Biochemist: This site on the Vibrio transcription regulator AsnC/Lrp ligand binding domain-containing protein mixes greasy side chains with polar groups. How does a 63-residue minibinder cover the former without stranding the latter?

The target is: MEKGGYINGYHAELNAEKLGLDVQVFIHIRLDQTSFSIFEKFAKAVELMPEIEECYSLSGDFDTMIKVRVKSMKAYQEFMSSKLGTLPGVIQTRSEVVIEEHKVGRGVNPDLLGTL

The starting binder is: SEELIALLNRLINEDLSDEQVDDIEERANEFAEETDENGSFEEAILIIFIYDFIFMRRLKRRQ

Predicted complex (target, then binder):
Amino acid sequence: MEKGGYINGYHAELNAEKLGLDVQVFIHIRLDQTSFSIFEKFAKAVELMPEIEECYSLSGDFDTMIKVRVKSMKAYQEFMSSKLGTLPGVIQTRSEVVIEEHKVGRGVNPDLLGTL
Amino acid sequence: SEELIALLNRLINEDLSDEQVDDIEERANEFAEETDENGSFEEAILIIFIYDFIFMRRLKRRQ
């Protein structure tokens, strides 16, 4: 005999098409440039964190940017409180929440290569 | 919400104790649970701003 929890669970999966909150945040990071090898240490620590989807070195005021992706606001809080502060050399951050994705790419469009 | 805006304003404008910041974080966590269930995108943005300010304050105190 099927319990109500299983039925509700399967119905919730169908509704999850509407409710899959996907928290994406770009975090710009200033690193302590007086620390020897800080960029290497930072990059190695980033590799260990599955919440960090992308990491870039940037020109300009901030040294790096990470893209964080988690499934919920609760997961984001847990990342902020327990993981972000363990990245070495961080002296300043600025976060920007992704409101909407207009265009996302996964590599060079082969059509562009064909027109060359 | 008005309460989230008030919490953020306190973080920005007041010289809060560590205990007061912890209380704000706990309240923000309650809003985050509601937002994960049925909250608006605007509330999610405010909550993330609150978390960002708390992180920056704690980072500066560690330095």

Structural biologist: The structures and binding changes we discuss are all computed, and none is measured. Initially, the binder's third helix lies across target strands and helices, while its second helix reaches target M73 and Q77. Each round is compared with the reference, the best design so far.

Biochemist: Does I45V, in the binder's third helix, damage binding?

Structural biologist: It doesn't; predicted binding improves, and this becomes the reference. Isoleucine rests against target I99, whereas valine only grazes V97 and I99. Binder I48 gains contact with target V25, so the smaller side chain may let the helix settle differently.

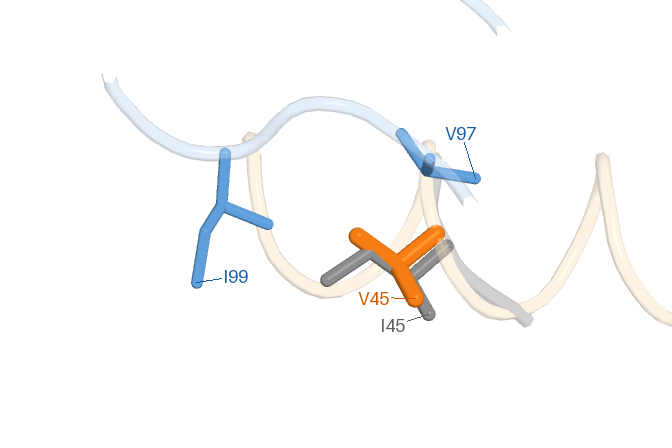
I45V beside target V97 and I99, with the old side chain gray, the new one orange and target residues blue. Each close-up shows one of several predicted models, with close polar atoms joined by dashes; the text follows the consensus of the predictions, so the two can differ.

Biochemist: Is the D52E variant, on the same helix, predicted to be the better binder?

Structural biologist: Yes, far better, and it is carried forward. Aspartate already hydrogen-bonds to target S95. Glutamate keeps that bond, adds one to the S95 backbone and lies against R94, probably because its extra methylene provides the reach. Binder V45 and Y51 also pick up target V97 and M80, respectively, although binder Q63 loses a hydrogen bond to the target's I91 backbone.

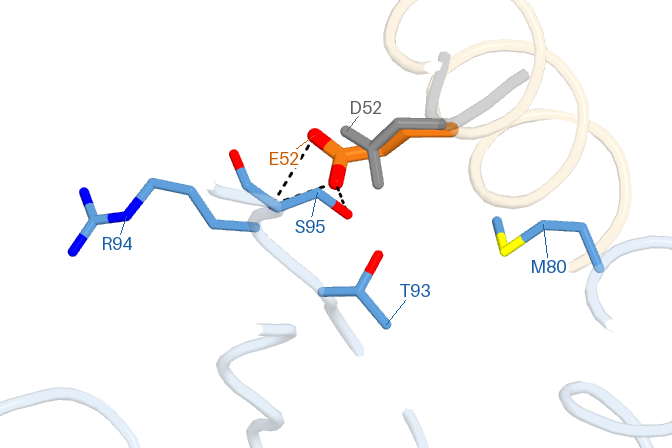
D52E with target M80, T93, R94 and S95.

Biochemist: True or false: E52Y would boost affinity.

Structural biologist: False; predicted affinity falls sharply, so glutamate stays. The variant has no reliable placement. A bulky ring presumably cannot reproduce the carboxylate's bonds to target S95.

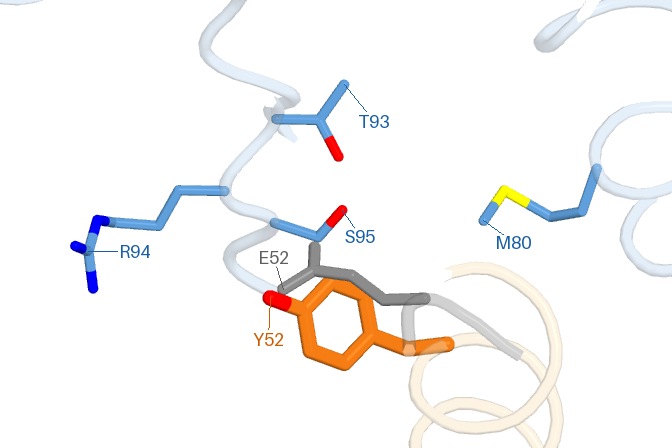
E52Y with target M80, T93, R94 and S95.

Biochemist: If we introduce D36E/E52D, should we expect improvement?

Structural biologist: No, expect a large decline. In the binder's second helix, D36 hydrogen-bonds to the backbone of target M73 and K74; glutamate keeps only the M73 bond. At binder position 52, aspartate trades the bonds to target S95 for one to Y76. Undoing the earlier gain probably hurts, and I cannot separate out the effect of D36E.

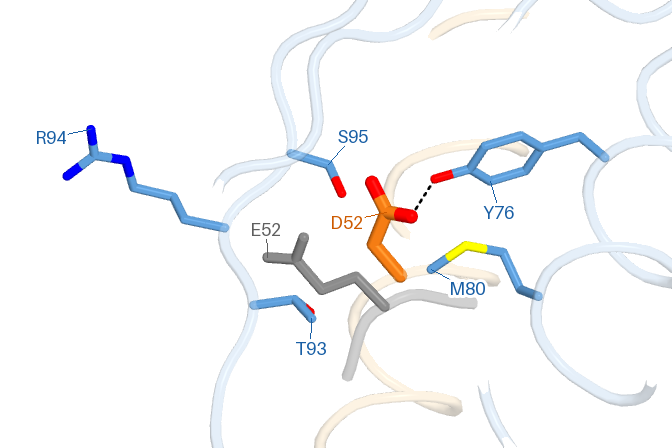
E52D with target Y76, M80, R94 and S95.

Biochemist: Assess whether E25K/Q63Y damages binding.

Structural biologist: It does; modelled binding suffers badly. E25, in the binder's second helix, skims target Q77 and S81, while lysine skims only S81. At the binder's tail, tyrosine sits more fully against target I91 than glutamine does, but binder I48 loses target V25. These modest shifts don't explain so large a drop.

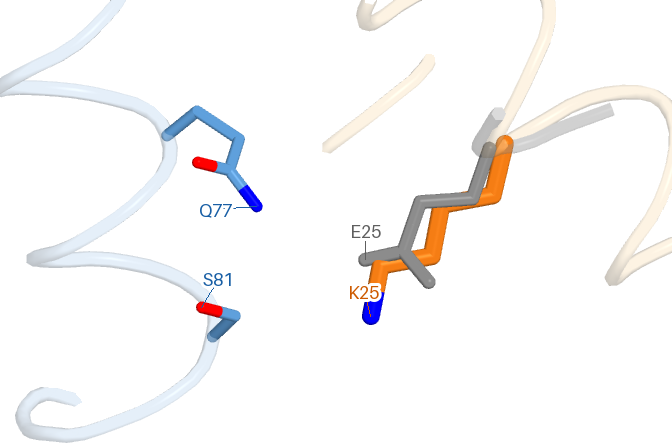
E25K near target Q77 and S81.

Biochemist: Is D36W/V45F predicted to bind better?

Structural biologist: No, far worse, with no dependable binding arrangement. Tryptophan removes the carboxylate that holds the target backbone at M73 and K74, and phenylalanine adds bulk where valine meets target V97. Either could be responsible.

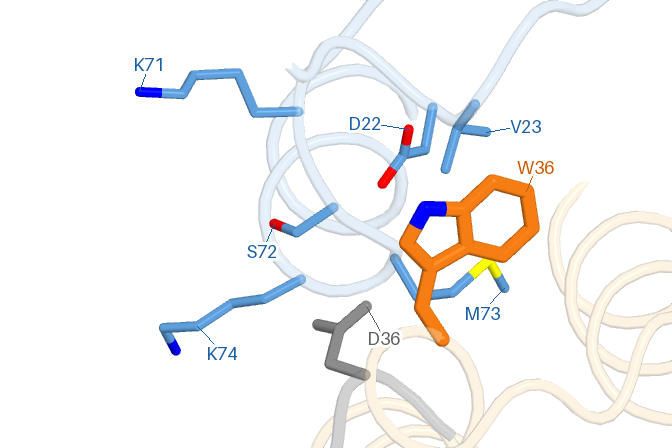
D36W, overlaid on the earlier design's pose, with target D22, V23, S72, M73 and K74.

Biochemist: True or false: F41Y/E52F would raise affinity.

Structural biologist: False; computed affinity drops steeply, and the pose is uncertain. F41, early in the binder's third helix, covers target V97 and I99, where an added hydroxyl may be unwelcome. Phenylalanine at binder position 52 cannot make glutamate's hydrogen bonds. That echoes E52Y, though neither mutation is isolated here.

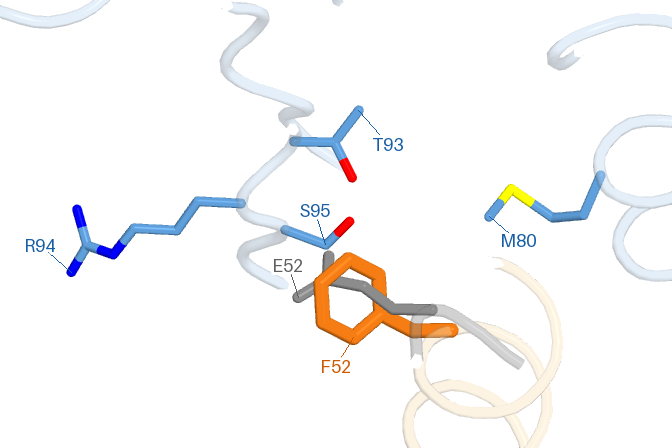
E52F with target M80, T93, R94 and S95.

Biochemist: Should we expect E52K to improve the binder?

Structural biologist: No, expect a steep decline. Lysine merely brushes target M80, T93, R94 and S95, and the S95 bonds disappear. Binder T35 and A44 also lose target M73, and binder Y51 loses target M80. Length alone seems insufficient: lysine's charged amine cannot accept hydrogen bonds, and target R94 may repel it.

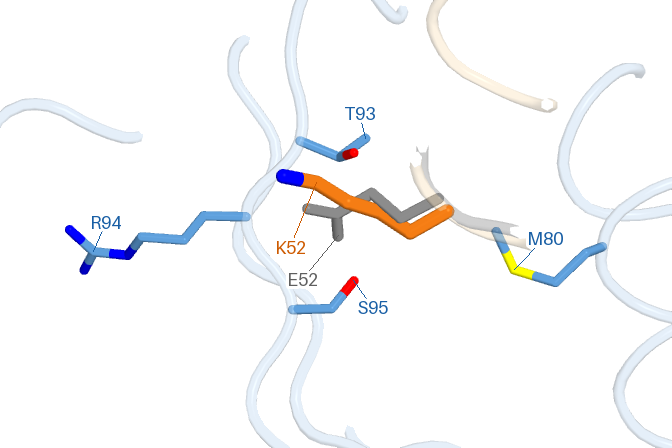
E52K with target M80, T93, R94 and S95.

Biochemist: Does R62K, at the end of the third helix, harm binding?

Structural biologist: It doesn't; predicted binding is stable, and the reference stands. Arginine only just reaches target G85, and lysine has no lasting contact, so there appears to be little to lose.

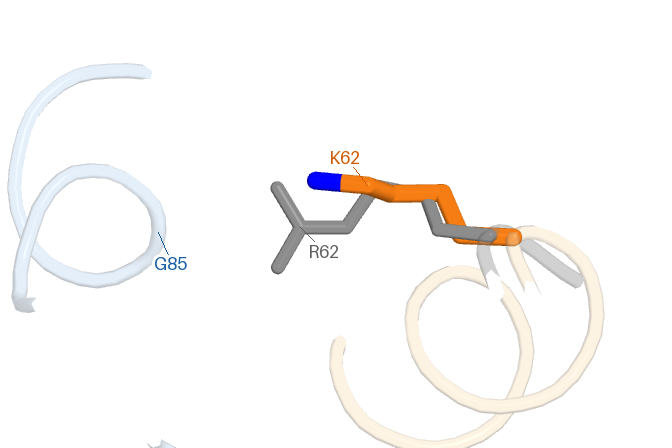
R62K near target G85.

Biochemist: Is M56L, in that helix too, predicted to be better?

Structural biologist: No, comparable, so methionine stays. Both side chains lie against target Q92 and T93, suggesting that either medium-sized hydrophobic residue can cover this stretch of strand.

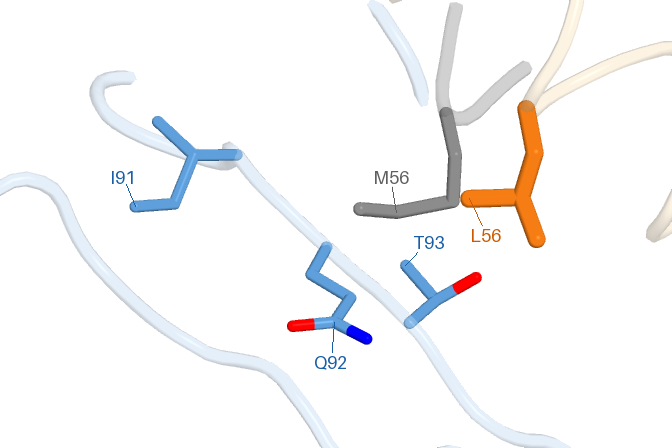
M56L with target I91, Q92 and T93.

Biochemist: True or false: E25D/S40D would boost affinity.

Structural biologist: True, predicted affinity goes up, and both join the reference. Shortening binder E25 removes its glancing contact with target Q77 and S81. Position 40, in a binder loop, has no persistent target contact before or after. The contacts don't explain the gain, and neither mutation can take the credit alone.

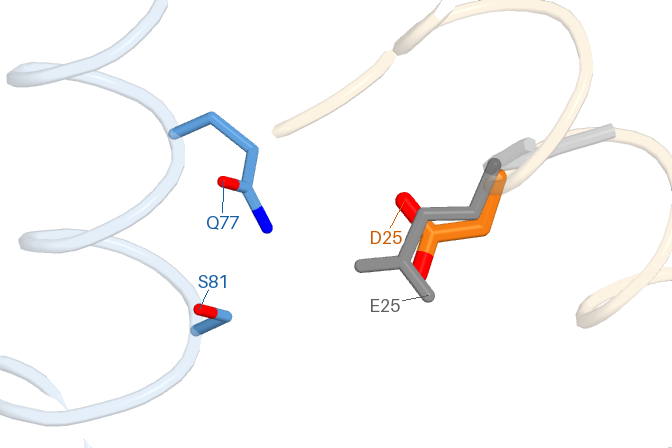
E25D near target Q77 and S81.

Biochemist: With D36Y/M56H, should we expect improvement?

Structural biologist: No, expect a large decline, with no trustworthy pose. Tyrosine replaces the small carboxylate bonded to the target's M73 and K74 backbone, while histidine brings a polar ring where methionine covers target Q92 and T93. Both are plausible causes.

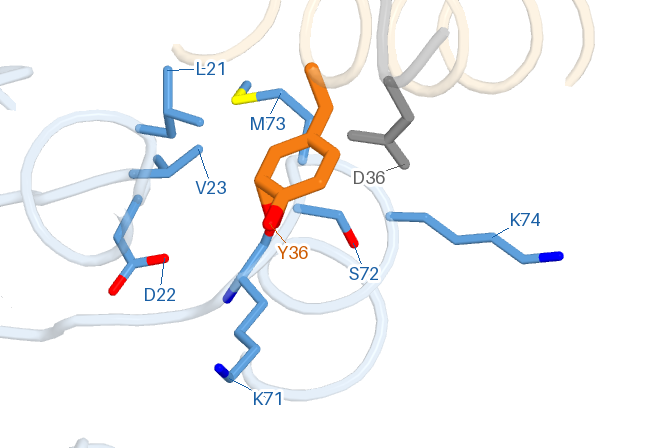
D36Y with target L21, D22, S72, M73 and K74.

Biochemist: Assess whether I48V, within the third helix, damages binding.

Structural biologist: It doesn't; modelled binding holds steady, and the reference keeps isoleucine. Valine gives up target M73 but still meets V25, Y76 and V97, which apparently preserves enough hydrophobic packing.

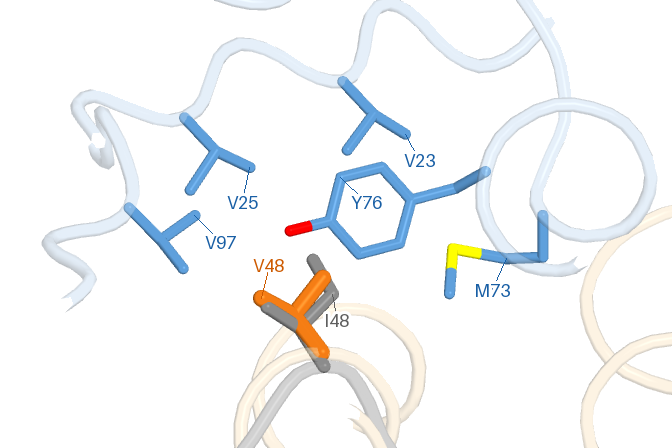
I48V among target V23, V25, M73, Y76 and V97.

Biochemist: Is M56D/L59S, further along that helix, predicted to be the better binder?

Structural biologist: No, far worse. Aspartate gains hydrogen bonds to target T93, including its backbone, but loses Q92. Serine scarcely reaches target V90 and I91, where leucine nestles. Binder N29 and I48 also lose target Q77 and V25, respectively. The new bonds probably cannot repay the lost packing and the cost of stripping water from a charge.

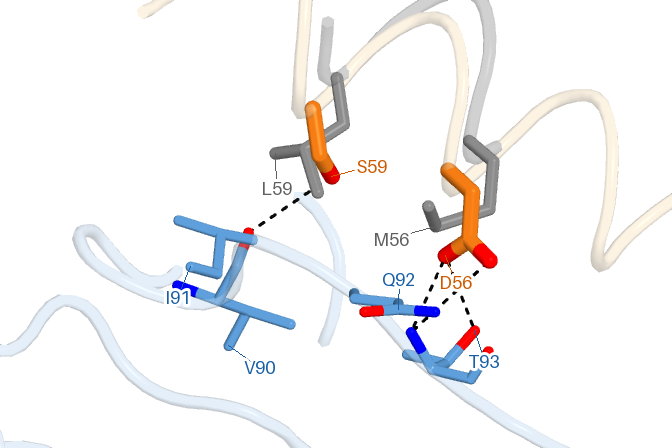
M56D/L59S with target V90, I91, Q92 and T93.

Biochemist: True or false: R62A would increase affinity.

Structural biologist: False; predicted affinity stays level, so the reference is unchanged. In this background, neither arginine nor alanine consistently touches the target.

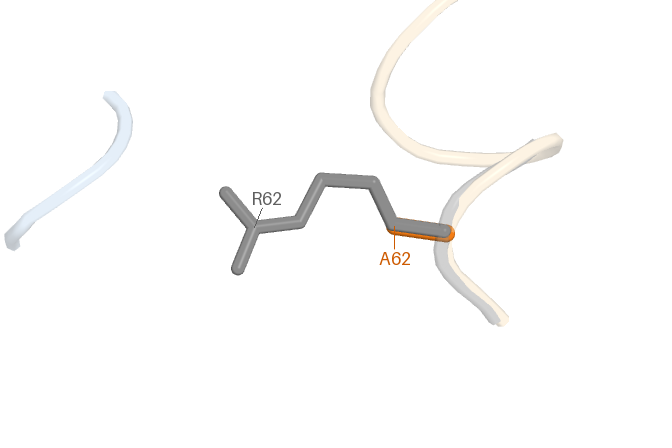
R62A, with the old binder laid onto the new pose and no target residue close enough to draw.

Biochemist: If we introduce F55R in the third helix, should the binder improve?

Structural biologist: No, expect a large decline. Phenylalanine sits among target M80, L84, G85, V90 and T93, while the arginine variant cannot be placed reliably. Putting a charge into that largely nonpolar patch is probably costly.

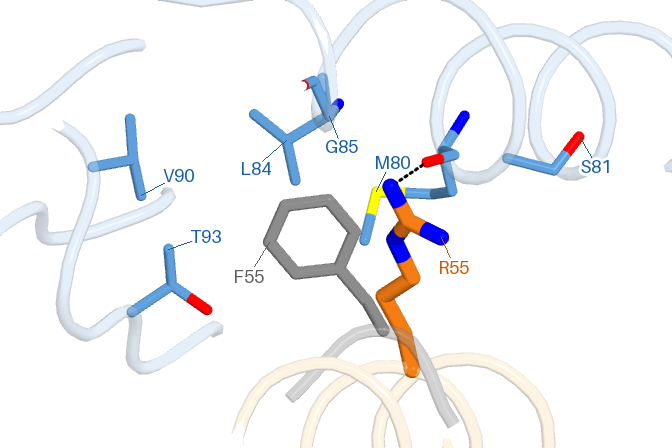
F55R among target M80, L84, G85, V90 and T93.

Biochemist: Which design comes out best overall?

Structural biologist: E25D/S40D/I45V/D52E, which has a confidently modelled interface and is predicted to bind far better than the start.

Its sequence is: SEELIALLNRLINEDLSDEQVDDIDERANEFAEETDENGDFEEAVLIIFIYEFIFMRRLKRRQ

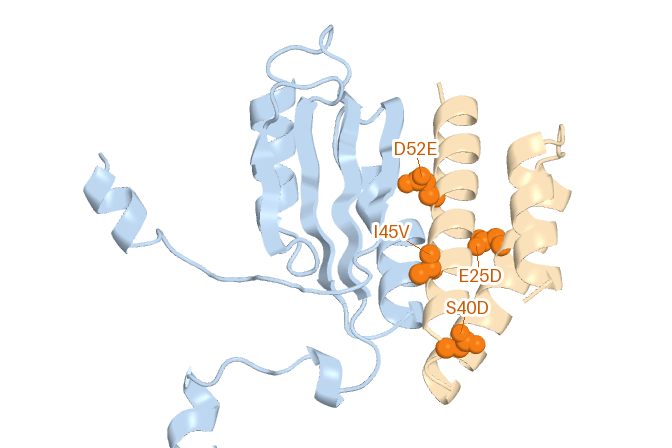
The final complex, with the target pale blue, the binder pale orange and side chains that differ from the start as orange spheres.

Biochemist: So what does this target want from a binder?

Structural biologist: The predictions favor a hydrophobic helix face with precisely placed carboxylates. Binder I48 and Y51 cover the region around target Y76, F55 covers target M80 and L84, and L59 covers target V90 and I91. On the binder, valine is preferred to isoleucine at 45, either serves at 48, and methionine or leucine suits 56. Position 62 is tolerant, and the D25/D40 pair helps for unclear reasons.

The clearest preference is glutamate at binder position 52, reaching the side chain and backbone of target S95. Binder D36 also looks worth keeping against the target's M73 and K74 backbone, although it is only ever changed alongside another residue. The predictions argue against shorter, aromatic or positive side chains at 52, arginine at 55, and making 56 and 59 small and polar together.